Side-chain chemistry at a minibinder–esterase interface

This site on an esterase mixes exposed hydrophobic side chains with acidic ones. How can a small helical protein cover the greasy surface while leaving the neighbouring charges either paired or in water?

The target esterase: MSKTLMDSLGIELLEMTEDKVVATMPVDERTHQPFGFLHGGASVALAETVASVGSYNLIDQEKCICFGLEINANHIRSKQDGIVTAIGTPIHRGQSTMVWDIRIIDENDELLCISRCTVAIKEKREK

The starting minibinder, 75 residues long: MDELLELLRRGYPPEVVRALARLLERLREMARSPDPAARREAVRQYRRLAKIAVRATGDEERARRALRRFEREAQ

The two are predicted to dock like this:
Amino acid sequence: MSKTLMDSLGIELLEMTEDKVVATMPVDERTHQPFGFLHGGASVALAETVASVGSYNLIDQEKCICFGLEINANHIRSKQDGIVTAIGTPIHRGQSTMVWDIRIIDENDELLCISRCTVAIKEKREK
Amino acid sequence: MDELLELLRRGYPPEVVRALARLLERLREMARSPDPAARREAVRQYRRLAKIAVRATGDEERARRALRRFEREAQ
């Protein structure tokens, strides 16, 4: 068993900029629910991963850390195999929080899931 | 080891560092492609990562050096 959820679910980073994180996840036995469709929880894990990575890209990593605070999702369409792509963009960058918009699409750019994730920003303790 | 990865690893959790390493490996494969469009895309993505590394570490000189090396390899 891998040591982290990214490894277990096969999540890969596809690209990163200051304003966008793109990641992929396979739809197979690692991410299936019991009837062989992409598990909604796996999609949520992908979305939170994207928001978390994106938040690290935007904070002062010497002074701050960030934690997921809230995530929600609406699952629009099912999928049985292949690969899904999550595209995360920040919609709010505050001193204490960031809010991310995450859309998960299939190979044909059809929407599978929409998600919002709030990430809390905290200062590290003084060393 | 990729110099850009060395810069980036200091500011991210280990699982993210592993995913970044795999991304950088894929970019090097693209940089070796016979397709010039693939090589240009690899350079564009590497440049974006270099910008993140500068912001994350403040070490502009090392990030620029890594980018120039990658650009030469992609020619």

Every structure here is computed, and every change in affinity, or lack of one, is an estimate rather than a measurement.

In the starting model, binder helix 2 runs past target M6, D7, E12 and L13, while helix 3 crosses target residues E15 to E18. The loop before helix 2 meets target Y56 and N57. Edits always refer to the binder, and each mutant is built from and compared with the baseline, the best design so far.

Problem: What does E15→P, early in helix 2, do?

Solution: It gives a poorer predicted binder and is dropped. The glutamate rests against target T4 and M6, whereas proline reaches only T4. Binder V16 also leaves target V53, although binder L23 gains target L14. Losing the long, charged side chain may be the cost.

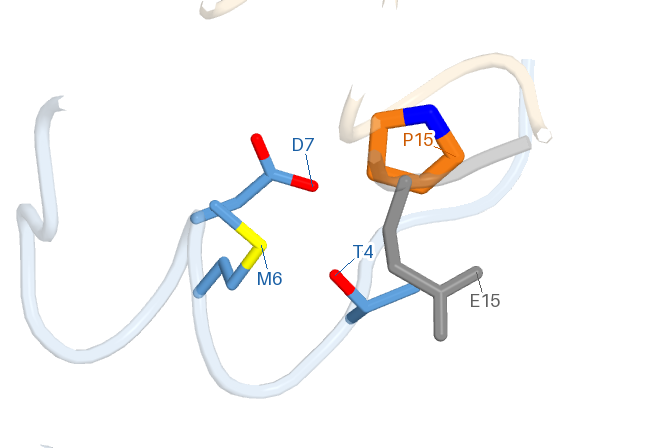
E15→P near target T4, M6 and D7, with the old side chain gray, the new one orange and target residues blue. Each close-up shows one of several predicted models, with close polar atoms joined by dashes; the discussion ignores those that don't recur across predictions.

Problem: How does L20→F/R55→K fare?

Solution: This mutant is predicted to bind far more weakly, with no reliable placement on the target. Binder L20 lies against target L13 and M16, while binder R55 pairs with target E18 and hydrogen-bonds to the N57 backbone. Phenylalanine may be too bulky, or lysine may not reproduce arginine's bonding.

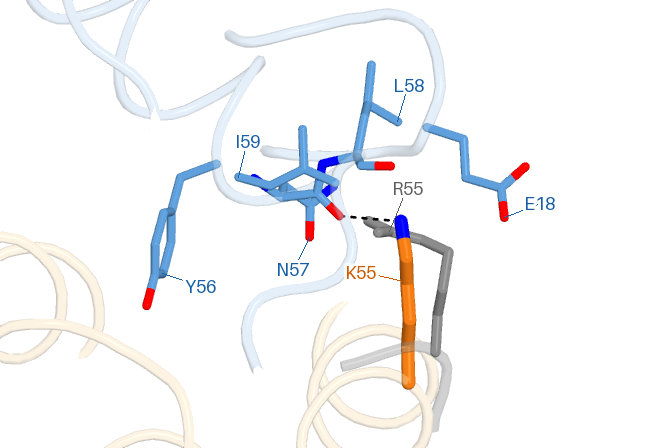
R55→K with target E18, N57 and L58.

Problem: What follows from P13→S/E15→I?

Solution: Affinity is expected to fall sharply. In the baseline, the binder's loop proline leans on target Y56 and its glutamate on target T4 and M6; the mutant's contacts are uncertain. Serine may loosen the loop, but this pair cannot separate that from the removal of a charge.

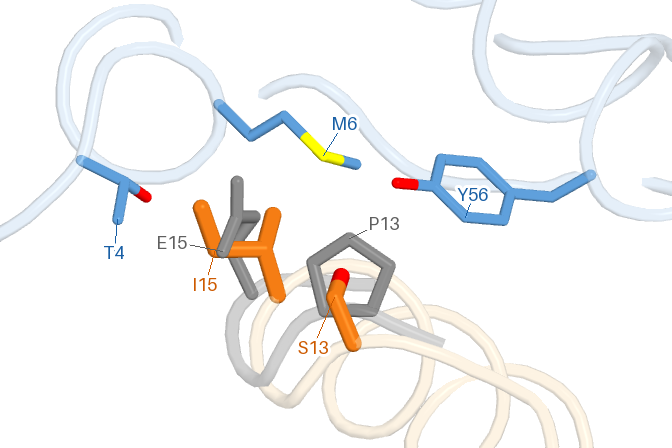
P13→S/E15→I laid onto the baseline pose, near target T4, M6 and Y56.

Problem: Does R26→M, in helix 2, change anything?

Solution: It is expected to hurt badly, leaving no convincing bound arrangement. The arginine forms a salt bridge with target E12 and a hydrogen bond to the target's L13 backbone. Methionine is also long and flexible, which suggests that arginine's charged, polar tip is what matters.

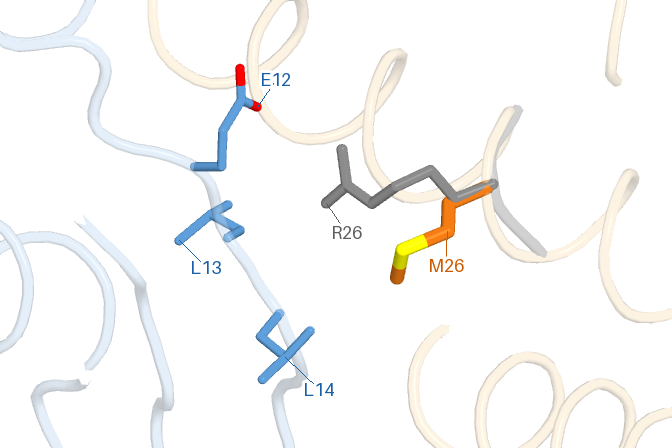
R26→M overlaid on the baseline pose, beside target E12, L13 and L14.

Problem: What about P13→L/E15→Q?

Solution: The result is a much poorer predicted binder, and whether it still touches target Y56, T4 and M6 is unclear. Leucine is hydrophobic but lacks proline's rigidity, and glutamine has glutamate's size without its charge. Either difference could be responsible.

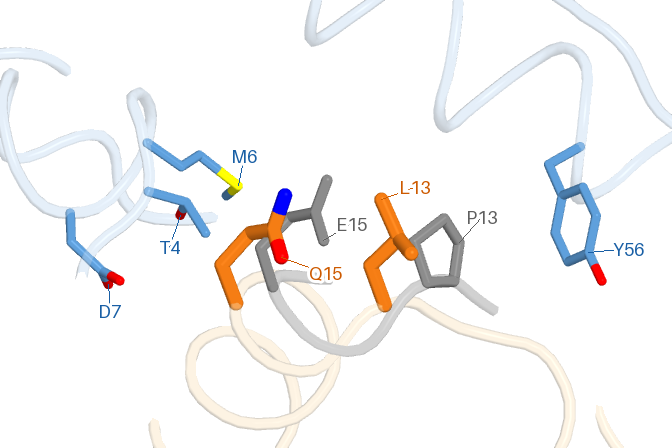
P13→L/E15→Q with target T4, M6, D7 and Y56.

Problem: What does E15→I do alone?

Solution: It is expected to reduce affinity greatly, so the earlier serine is not needed for a large loss. No dependable geometry replaces the packing against target T4 and M6. A negative charge suits the start of a helix, whereas a β-branched side chain is less comfortable there, so the glutamate may support the binder's own shape.

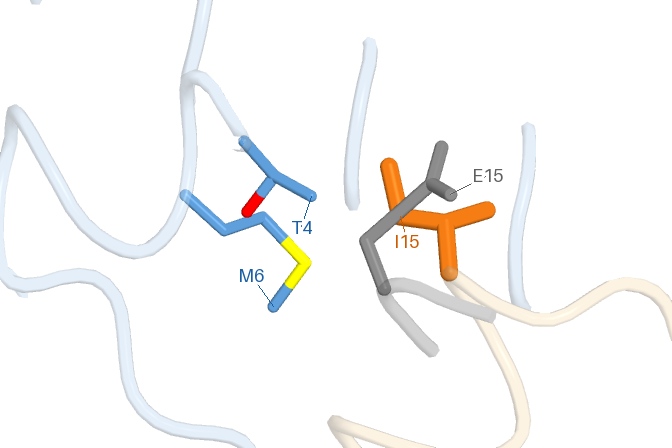
E15→I beside target T4 and M6.

Problem: How does helix 2 respond to R22→L?

Solution: Predicted binding is far weaker, and the complex is poorly defined. The arginine both lies along target E12 and forms a salt bridge with it. Leucine favors helices but cannot pair with a carboxylate, probably leaving that acid a greasy neighbour.

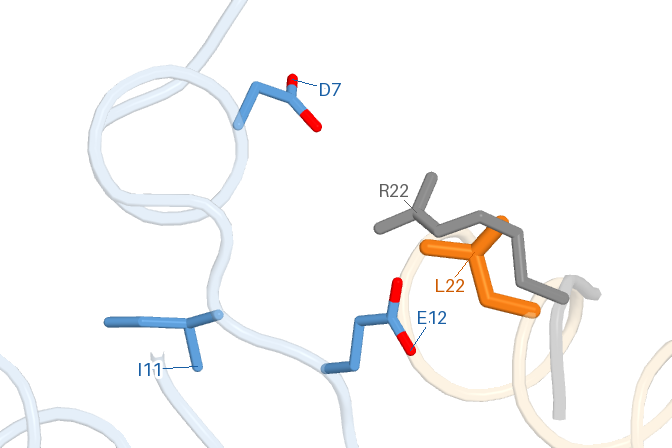
R22→L with target D7, I11 and E12.

Problem: One turn earlier, what is the effect of R18→H?

Solution: It is expected to hurt, though less severely. The baseline has a salt bridge from this position to target D7, and the mutant cannot be positioned with confidence. Histidine, shorter and mostly uncharged at neutral pH, is probably a poor partner for aspartate.

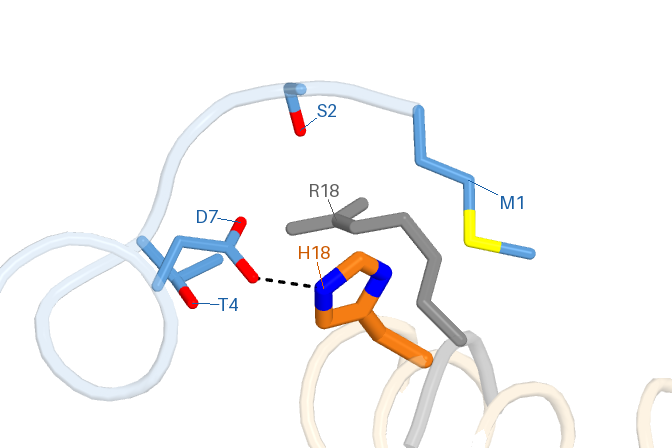
R18→H near target M1, S2, T4 and D7.

Problem: Where does Y12→L/R18→T stand?

Solution: It is a far poorer predicted binder, with no trustworthy contacts. Binder Y12 sits against target Y56 and Q61 and hydrogen-bonds to N57. Leucine has neither ring nor hydroxyl, and threonine cannot form the salt bridge to target D7. Both losses may contribute.

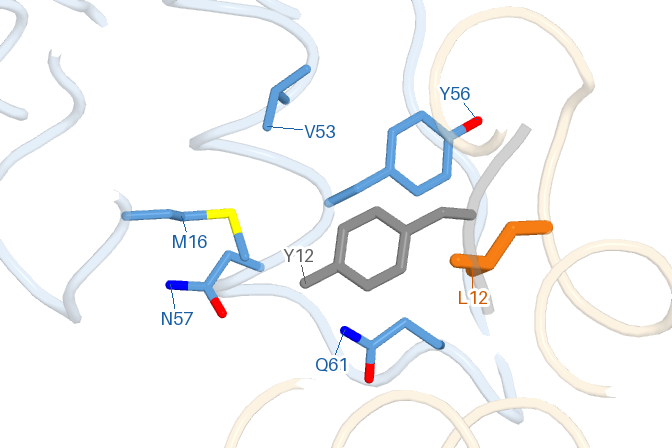
Y12→L with target Y56, N57 and Q61.

Problem: What happens with L23→W, in helix 2?

Solution: A large drop in affinity is predicted. The leucine only grazes target L13 and L14, and the tryptophan's placement is unresolved, so the contacts explain little. Perhaps the indole does not fit: light contact need not mean spare room.

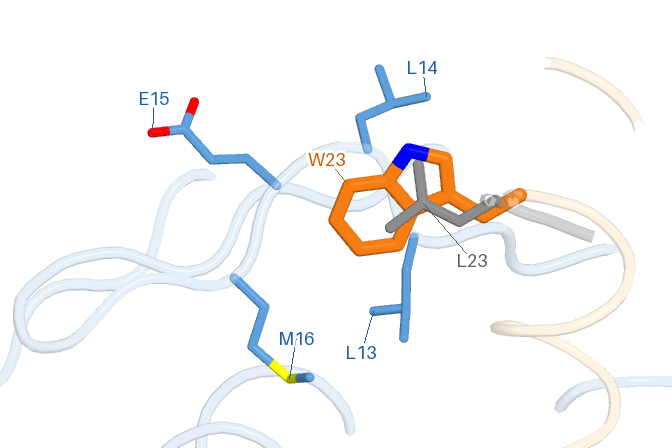
L23→W beside target L13, L14, E15 and M16.

Problem: And R55→Y, in helix 3?

Solution: This mutant is predicted to bind much more weakly and lacks a well-defined pose. The arginine links target E18 to the N57 backbone while resting on L58. Tyrosine can pack and donate a hydrogen bond, but its rigid, neutral ring probably cannot serve the same partners.

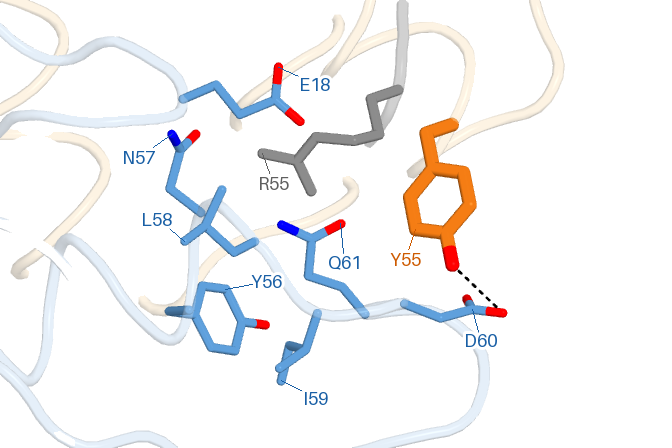
R55→Y among target E18, N57 and L58.

Problem: What comes of G11→K, at the end of helix 1?

Solution: It is a better predicted binder and replaces the starting design as the baseline. Glycine hardly reaches target Y56 and Q61. Lysine forms a salt bridge with target E62 and a backbone hydrogen bond with Y56, which plausibly explains the gain. Elsewhere, binder L23 meets target L14 and binder R44 pairs with target E15, while binder P13 and V16 lose their packing on target Y56 and V53, respectively.

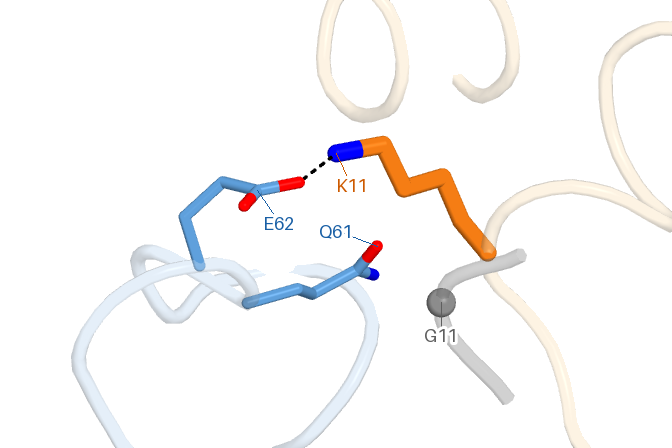
G11→K with target Q61 and E62.

Problem: With binder K11 in place, how does V16→W/A56→K fare?

Solution: The pair is expected to enhance affinity, and both edits join the baseline. Valine and alanine make only glancing contact. Tryptophan spreads over target S52, V53 and Y56, while lysine lies along target Y56 and N57 and hydrogen-bonds to Q61 and the backbones of Y56 and I59.

Binder K11 also settles against target Q61, although hydrogen bonds from binder Y12 to target Q61 and from binder R55 to target N57 disappear. The larger side chains appear to fill unused space, but neither can be credited alone.

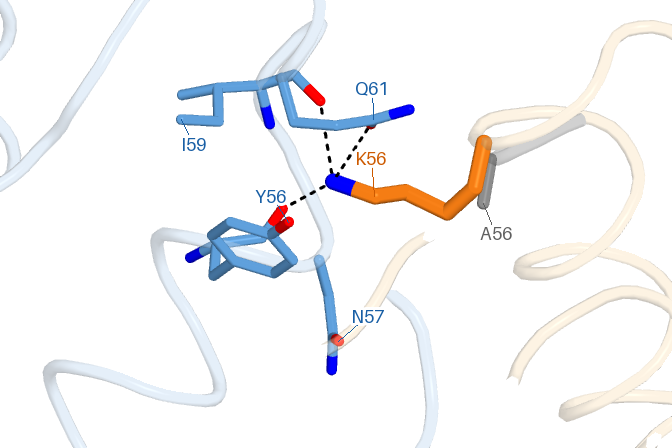
A56→K with target Y56, N57, I59 and Q61.

Problem: What does K11→R/W16→S do to this baseline?

Solution: It is expected to hurt greatly, and no credible pose emerges. Arginine keeps the charge with which lysine engages target E62, but serine cannot cover target S52, V53 and Y56 as tryptophan does. The missing ring is the likelier cause, though it is not tested separately.

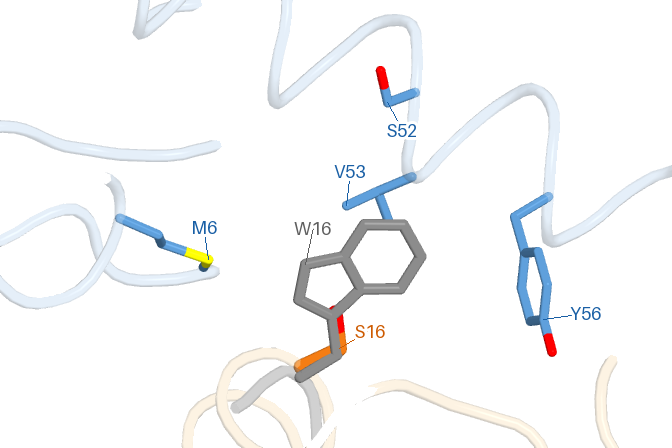
W16→S placed on the baseline pose, near target M6, S52, V53 and Y56.

Problem: How does R26→Y compare?

Solution: Binding is predicted to be far weaker, with the geometry uncertain. In this baseline the arginine merely brushes target L14, so its contacts do not explain the loss. Both tyrosine and methionine remove a positive charge near an acidic surface, so longer-range attraction may matter more than a particular salt bridge.

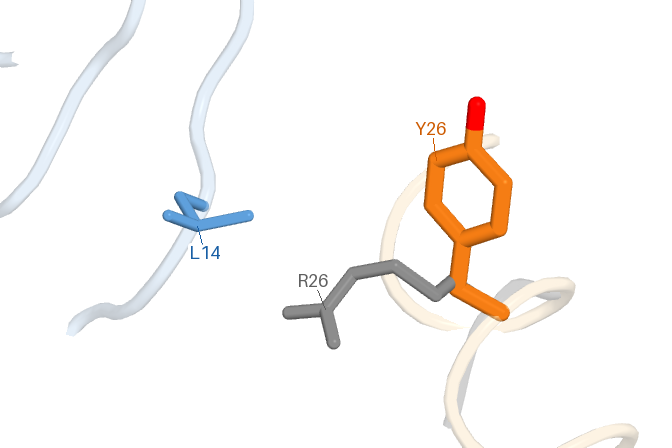
R26→Y superimposed on the baseline pose, beside target L14.

Problem: What is the effect of Y12→L/L49→E?

Solution: This is a much poorer predicted binder, with no reliable bound model. Binder Y12 engages target Y56 and N57, and binder L49 covers target M16. Removing the ring may be costly, as may pressing a carboxylate against methionine. Y12→L never appears alone, so its share is unknown.

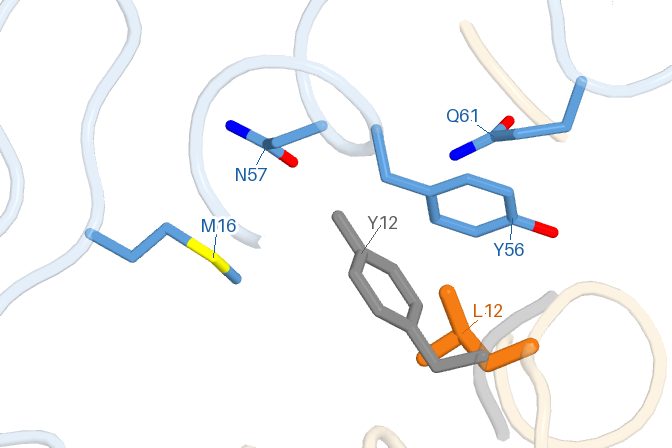
Y12→L with target M16, Y56, N57 and Q61.

The best design overall is G11→K/V16→W/A56→K, predicted to bind far more tightly than the start.

Its sequence: MDELLELLRRKYPPEWVRALARLLERLREMARSPDPAARREAVRQYRRLAKIAVRKTGDEERARRALRRFEREAQ

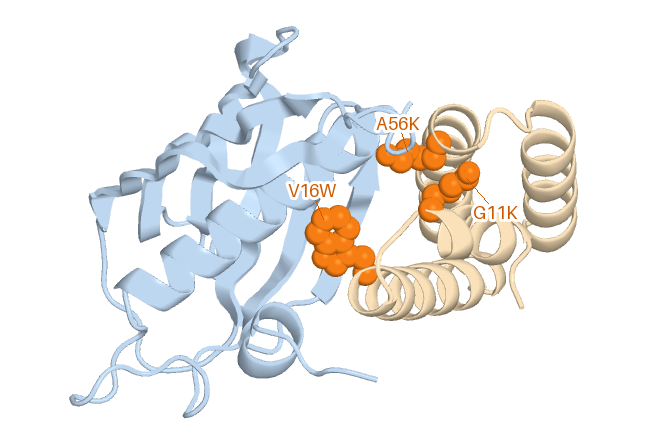
The whole final complex, with the target pale blue, the binder pale orange and the side chains from G11→K/V16→W/A56→K as orange spheres.

What, then, does this target want? The predictions favor a hydrophobic centre of modest side chains, with binder A19, L20, L23, L49 and I52 covering target L13, L14 and M16. Beside it, they favor aromatic rings at binder positions 12 and 16, against the target helix bearing V53 and Y56.

Around that centre, they favor long, positive side chains. Binder K11, R18, R22, R44 and R55 pair with target E62, D7, E12, E15 and E18, respectively, and binder K56 offers hydrogen bonds to the target backbone. Binder E15 and R26 are also worth keeping, despite their sparse contacts.

The predictions argue against neutralizing the arginines at binder positions 18, 22, 26 and 55, or putting a bulky ring at 23. Less directly, since the evidence comes from paired edits, they also discourage enlarging binder L20, charging L49, replacing P13 or removing the rings of Y12 and W16.